Q: Here are the two chains, starting with the target, a STAS domain-containing protein from unclassified Streptomyces.
Target: MSYDQPRIEVLLDQDEVRVVVLSGEFDIDNVEPVREVLTAAARDGVRRVVDVTRLVFADSSLLTTLLASRRDGPLVLAGPVPPQFAQLLRLSSAESVLEIAPTLDDARSFRPSPRRDP
The binder is a nanobody of 123 residues, numbered straight along its chain.
Starting nanobody: QVQLQESGGGLVQAGGSLRLSCTASGRNILFVQYGWFRQAPGKEREFVATVGFSGRTTDYADSVKGRFTISRDNAKNTVYLQMNSLKPEDTAVYYCAADNGVWNRNPENYEYWGQGTQVTVSS

Predicted structure:
């Protein structure tokens, strides 16, 4: 069985936005660096975008890592979401709790609304 | 257009110490992983040490464990290799490497490389 090596690219591209690009396959053996990168971005006070378009495979360990990272601040995923990961999100009902933008550009522009009485 | 530039190499007596530095420039990215590799004349490039994004996950070749220490400073986009108790067998060109892959001893998996710095240990 031959899968792509997991890769994490951290872009310091624009003011106040940190883009983390995930490529390849993620499971329990390699998700800790994802947590480290997202925690560092939160401590830096930047908006966090996770580009998931290049994921080949992800299991519940990556999903749990992304969900847990929301404790440290807002997190937006940039799509299109690959089919395998989209199925994981649907089966876990995570689509209703994660902010997912259709494209990286949309995600970079996304600003979480301040919570106010609707 | 990423460039890695090593410094700190030189000639040293056996038992001595050197500190190598490598600074990444060119693009505004933080690499998930840095590594040091070395190549002696007539030999293949070999793994020396690697360090993960936070600086806490490290790995060393058996031949240098306990003598060499890798570290990184993300604010300066710099990785270091502290080399203590140097032996003539440590003589080589030392290369800094950077990649966005998750922990890897294999030089073929590193995308960016420095030009190398010579370390010569005389007895």
């Amino acid at each position: 069985m031959s899968y792509d090596q997991p890769r994490i690219e951290v872009l310091l591209d624009q003011d106040e936005v940190r883009v983390v690009v995930l490529s390849g396959e993620f499971d329990i053996d390699n998700v800790e660096p994802v947590r480290e990168v997202l925690t560092a971005a939160a401590r830096d006070g930047v908006r966090r975008v996770v580009d998931v378009t290049r994921l080949v495979f992800a299991d519940s360990s990556l999903l749990t890592t992304l969900l847990a990272s929301r404790r440290d601040g807002p997190l937006v995923l940039a799509g299109p979401v690959p089919p395998q990961f989209a199925q994981l999100l649907r089966l876990s009902s995570a689509e209703s709790v994660l902010e997912i933008a259709p494209t990286l550009d949309d995600a970079r522009s996304f600003r979480p609304s301040p919570r106010r009485d609707p | 257009q990423v460039q890695l530039q090593e410094s700190g190499g030189g000639l040293v007596q056996a038992g001595g110490s050197l500190r190598l530095s490598c600074t990444a420039s060119g693009r505004n990215i933080l690499f998930v992983q840095y590594g040091w590799f070395r190549q002696a004349p007539g030999k293949e490039r070999e793994f020396v040490a690697t360090v993960g994004f936070s600086g806490r996950t490290t790995d060393y070749a058996d031949s240098v464990k306990g003598r060499f220490t890798i570290s990184r400073d993300n604010a300066k986009n710099t990785v270091y290799l502290q080399m203590n108790s140097l032996k003539p067998e440590d003589t080589a060109v030392y290369y800094c490497a950077a990649d966005n892959g998750v922990w890897n001893r294999n030089p073929e998996n590193y995308e960016y490389w420095g030009q190398g710095t010579q370390v010569t240990v005389s007895s």
Where do they meet?

A: On a target strand, R7 to L11, and a neighboring helix that presents E32, P33, E36, V37, A40 and R43, with loop residues such as P6, L12 and N30 at the edges. The nanobody's CDR1 runs along the strand: backbone hydrogen bonds link its N28 to L12 and its L30 to V10. CDR2 reaches the helix through F53 and S54. In CDR3, D99 and E111 both form salt bridges with target R7. All structures here are computed models, and whether a mutation helps, hurts or leaves binding unchanged is likewise a calculation, not a measurement.

Q: Start in CDR1 with I29L. What does I29 do?

A: I29 rests against L11 on the target strand. The variant is strongly disfavored by the calculation, so the starting design stays the incumbent. The model finds no placement of L29 it can trust, so the contacts can't explain the drop. Leucine is equally greasy and equally large, so the likely issue is its different shape.

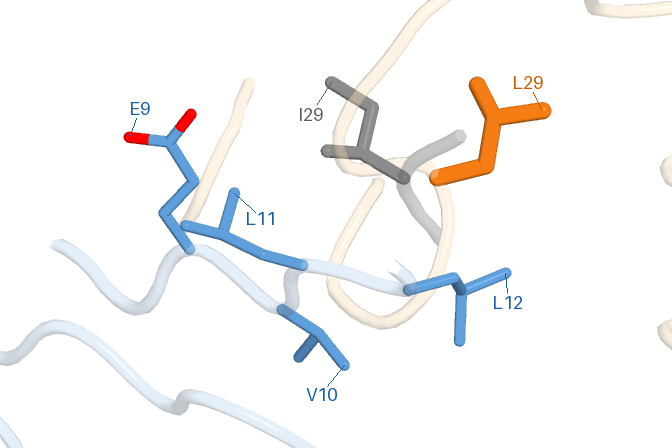
Close-up of I29L laid onto the earlier design's pose, with the old side chain in gray, the new one in orange and target residues E9, V10, L11 and L12 in blue. Only one of the repeated predictions is pictured each time, with dashes for its possible hydrogen bonds; the discussion ignores those that don't recur across predictions.

Q: Next door, R27G. R27 forms a salt bridge with target E9. Does losing it matter?

A: Hardly, by this prediction: the variant ranks level with the incumbent, which is kept. G27 has no side chain to offer and only grazes target L12. The salt bridge probably contributes little to the predicted affinity.

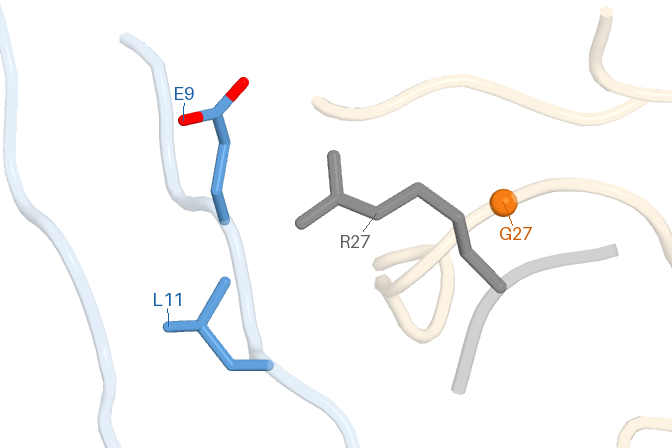
Close-up of R27G, with target residues E9 and L11.

Q: What about R27K, which keeps the positive charge that faces E9?

A: Predicted affinity is again about the same, and the incumbent stays. K27 makes no lasting contact with the target, so a positive charge alone doesn't restore the link to E9. That fits the idea that this contact matters little.

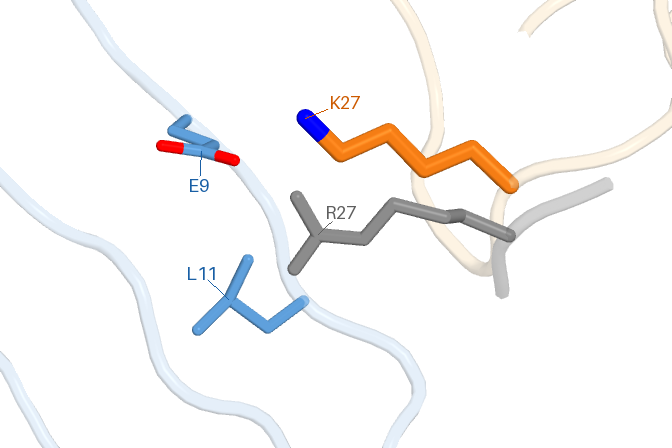
Close-up of R27K, with target residues E9 and L11.

Q: Moving to CDR3, V102P. V102 sits against target P6 and N30.

A: This variant ranks far higher and becomes the incumbent, so P102 is carried forward. P102 touches the same two residues, so its own contacts don't explain the gain. Changes elsewhere may: F53 now makes a backbone hydrogen bond to target E36, T57 also hydrogen-bonds to E36, and W103 lies against E32.

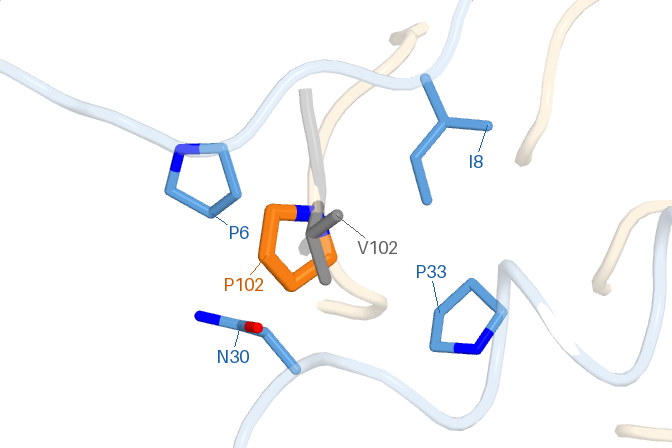
Close-up of V102P, with target residues P6, I8, N30 and P33.

Q: With P102 in place, try G101E. G101 only brushes target P6 and R7. Could a negative charge near R7 help?

A: The calculation says no, and by a wide margin: the variant ranks far lower, and the incumbent is unchanged. E101 has no trustworthy placement, so no new contact with R7 can be claimed. One possible reason is size, since glycine has no side chain and glutamate needs room for a long one.

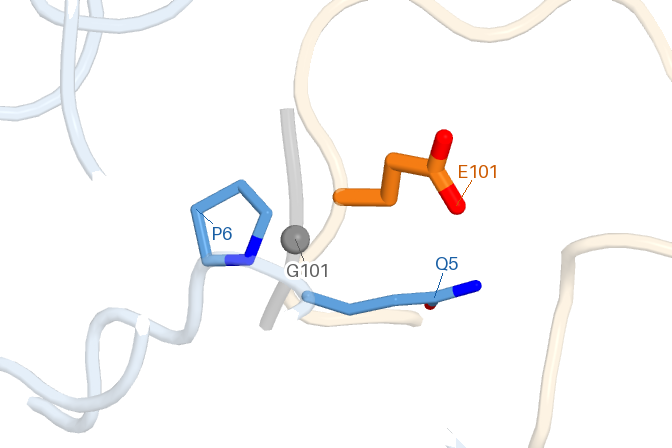
Close-up of G101E laid onto the earlier design's pose, with target residues Q5 and P6.

Q: D99F, then. D99 holds target R7 in a salt bridge.

A: The mutation is predicted to weaken binding, and the incumbent stays. F99 finds no stable partner on the target, and the salt bridge between R27 and E9 disappears too. The likely reason is charge: an uncharged aromatic ring can't replace aspartate's salt bridge with R7.

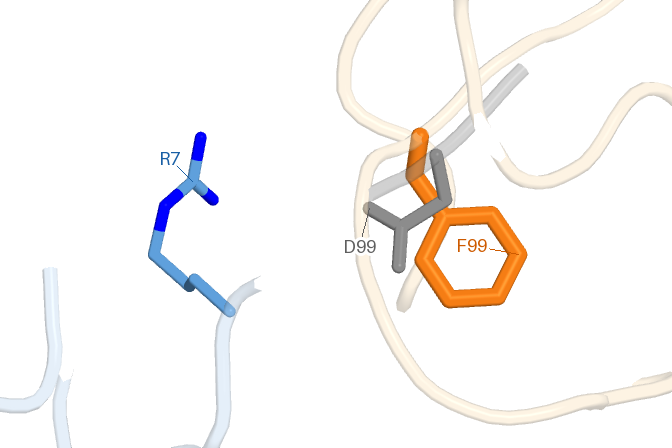
Close-up of D99F, with target residue R7.

Q: P102R puts a long, charged side chain where P102 rests against target P6 and N30. Is it tolerated?

A: Not well. It ranks lower than the incumbent, which is kept. R102 merely skims target D29 and P33, and the D99 salt bridge with R7 is lost. V32 does gain contact with P33, and S54 a backbone hydrogen bond to E36, but these don't appear to compensate. Arginine probably suits this spot poorly because it gives up the compact, nonpolar contact with P6.

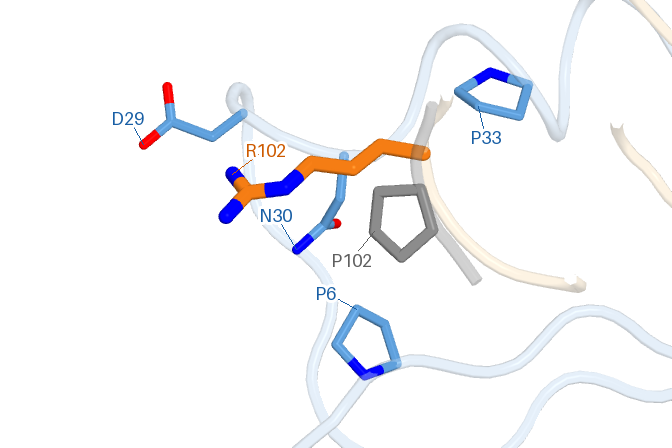
Close-up of P102R, with target residues P6, D29, N30 and P33.

Q: Back to CDR1 for V32L. V32 touches target I8.

A: The variant is heavily disfavored, and the incumbent holds. L32 has no reliable placement, so its contacts can't be read. Leucine is larger than valine, and the pocket by I8 may not have space for it.

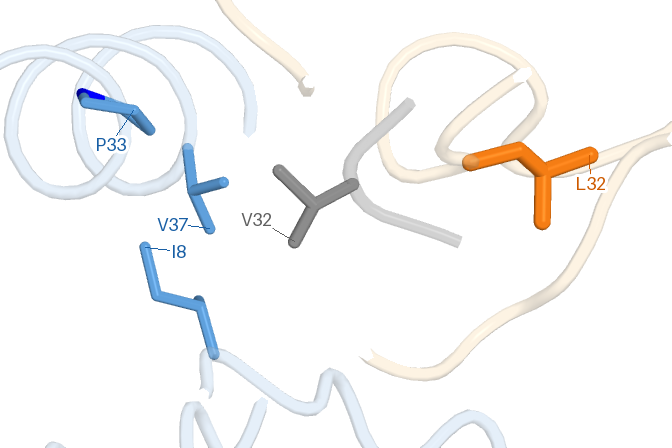
Close-up of V32L, with target residues I8, P33 and V37.

Q: L30I is a similarly small change. L30 pairs with target V10 through its backbone, and its side chain covers V10 and L12.

A: Here the prediction barely moves: the two designs rank about equally, and the incumbent stays. I30 keeps the backbone pairing and the contact with L12, while neighboring I29 now leans on V10. The greasy character of the site is preserved, which probably explains the tie.

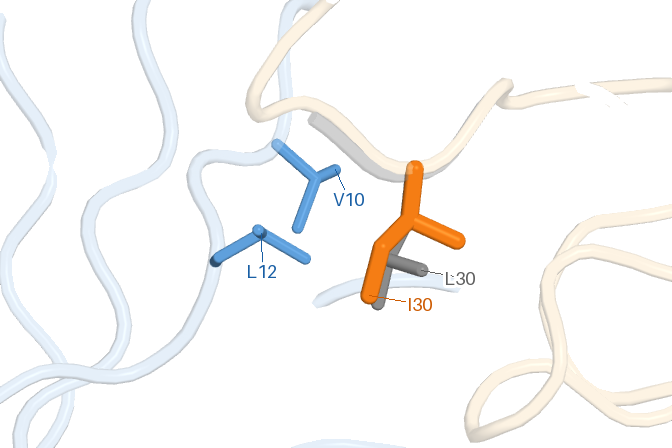
Close-up of L30I, with target residues V10 and L12.

Q: In CDR2, S54Y. S54 hydrogen-bonds to target E36 and sits against it. Would a larger side chain with its own hydroxyl do more?

A: It is predicted to weaken binding severely, so the incumbent is retained. Y54 can't be placed with confidence. Tyrosine keeps a hydroxyl but adds a bulky ring, so size is the likelier problem.

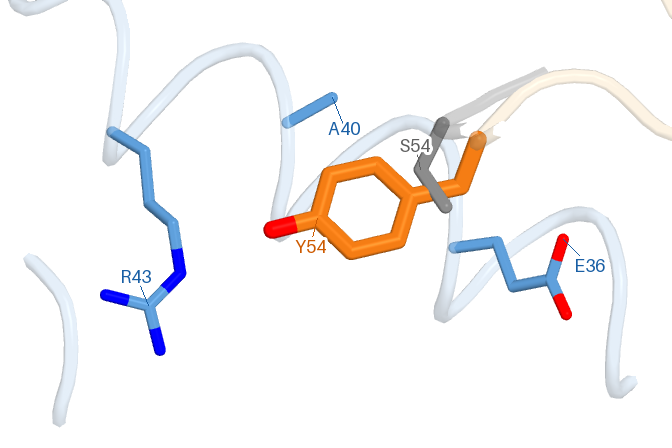
Close-up of S54Y, with target residues E36, A40 and R43.

Q: Position 27 once more, now beside P102: R27S. R27 still has its salt bridge with E9.

A: Predicted affinity is higher, and this variant becomes the incumbent, carrying S27 and P102. S27 itself scarcely reaches target L12. Elsewhere, I29 gains contact with V10 and S54 gains a backbone hydrogen bond to E36, while N28 loses its contact with L12 and N100 its contact with I8. That balance is mixed and doesn't clearly explain the gain, though it again suggests the salt bridge with E9 is dispensable.

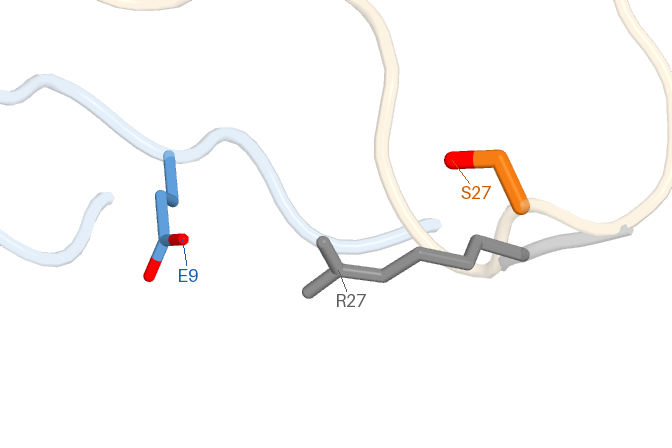
Close-up of R27S, with target residue E9.

Q: S54G goes the other way from tyrosine. S54 now makes a backbone hydrogen bond to E36 as well as its other hydrogen bond and its packing there.

A: The variant ranks lower, and the incumbent stays. G54 only skims E36 and A40, and both hydrogen bonds are gone; L30's new contact with V10 doesn't make up for them. Glycine has no hydroxyl to offer E36, which is probably part of the loss.

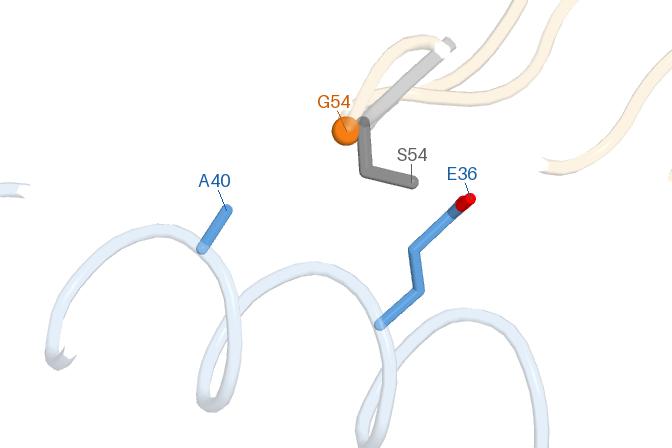
Close-up of S54G, with target residues E36 and A40.

Q: F53L, beside it. F53 covers target V10, V37 and A40, and its backbone hydrogen-bonds to E36.

A: This one falls far below the incumbent, which is unchanged. The model has no dependable position for L53. Leucine is greasy too, but smaller and without an aromatic ring, so it may fill this patch less completely.

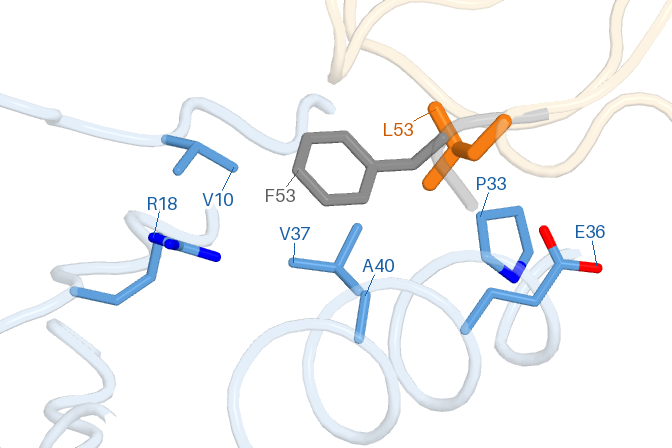
Close-up of F53L, with target residues V10, R18, P33, E36, V37 and A40.

Q: Proline is now at 102. What about proline at 32, V32P, where V32 touches I8?

A: The calculation strongly disfavors it, and the incumbent remains. P32 still touches I8, so the local contact doesn't account for the result. The D99 salt bridge with R7 is lost, which may be part of the cost.

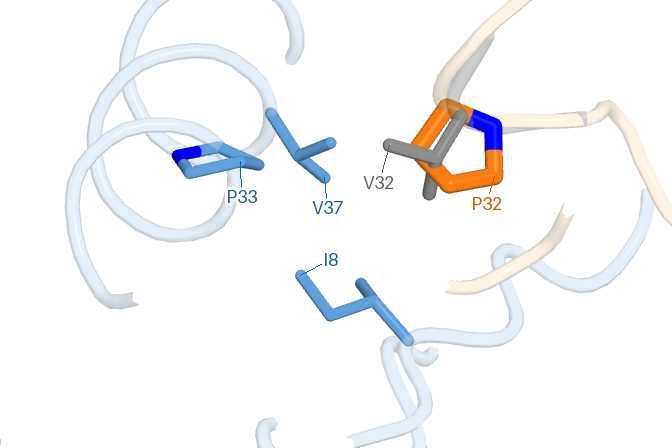
Close-up of V32P, with target residues I8, P33 and V37.

Q: P102S tests a small polar residue where P102 meets P6 and N30.

A: It is predicted to bind less well than the incumbent, which is kept. S102 holds no lasting contact with the target, and D99 again loses R7, although L30 picks up V10. A small polar side chain probably offers P6 too little nonpolar surface.

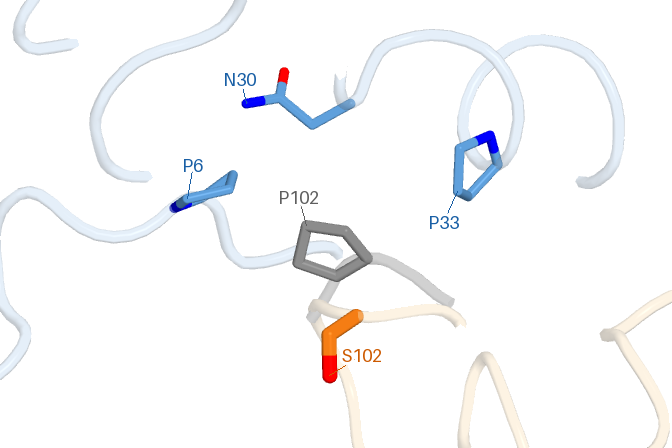
Close-up of P102S, with target residues P6, N30 and P33.

Q: And P102R again, this time with S27 present? P102 still rests on P6 and N30.

A: It ranks far lower, and the incumbent stands. R102 just grazes D29 and N30, D99 loses its salt bridge with R7, and N100 its contact with E9. As before, a long charged side chain seems a poor substitute for a compact nonpolar one.

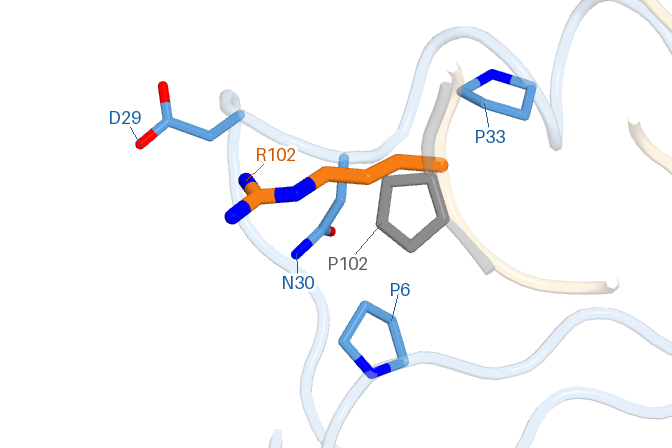
Close-up of P102R in the S27 background, with target residues P6, D29, N30 and P33.

Q: So which design ends up on top?

A: The one with R27S and V102P, which ranks far above the start. Its modelled interface is held with only moderate confidence.
Final nanobody: QVQLQESGGGLVQAGGSLRLSCTASGSNILFVQYGWFRQAPGKEREFVATVGFSGRTTDYADSVKGRFTISRDNAKNTVYLQMNSLKPEDTAVYYCAADNGPWNRNPENYEYWGQGTQVTVSS

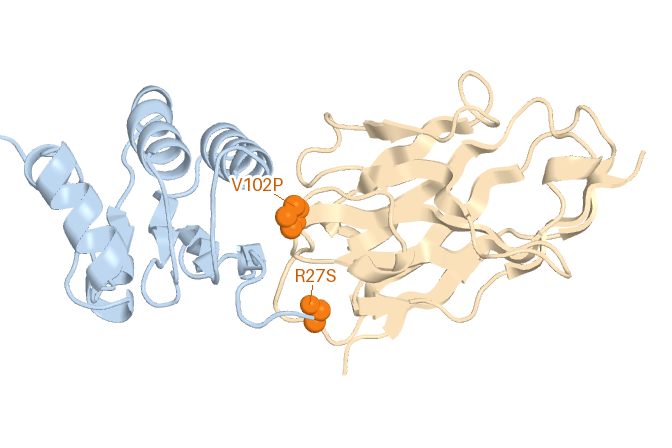
The whole final complex, with the target in pale blue, the binder in pale orange and the side chains that differ from the start as orange spheres.

Q: What does this target want from a binder?

A: The predictions favor a greasy CDR1 along the strand. Position 29 favors isoleucine over leucine, and position 32 favors valine over leucine or proline, whereas position 30 accepts leucine or isoleucine. Position 27 doesn't need a positive charge: glycine and lysine tie with arginine in the starting design, and serine does better once P102 is present. Because the backgrounds differ, serine and glycine can't be ranked against each other.

On the helix, the predictions favor phenylalanine at 53, over V10, V37 and A40, and at 54 a small side chain that can hydrogen-bond to E36: tyrosine and glycine both lose there.

In CDR3, they favor a negative charge at 99 facing R7, though phenylalanine is the only replacement tried. At 102 they favor compact, nonpolar proline over valine, serine or arginine, and at 101 glycine over glutamate. E111, which also pairs with R7, and W103, against E32, P33 and E36, look useful but are untested. So is R56, which sits close to target R43 with the same charge and may be worth changing.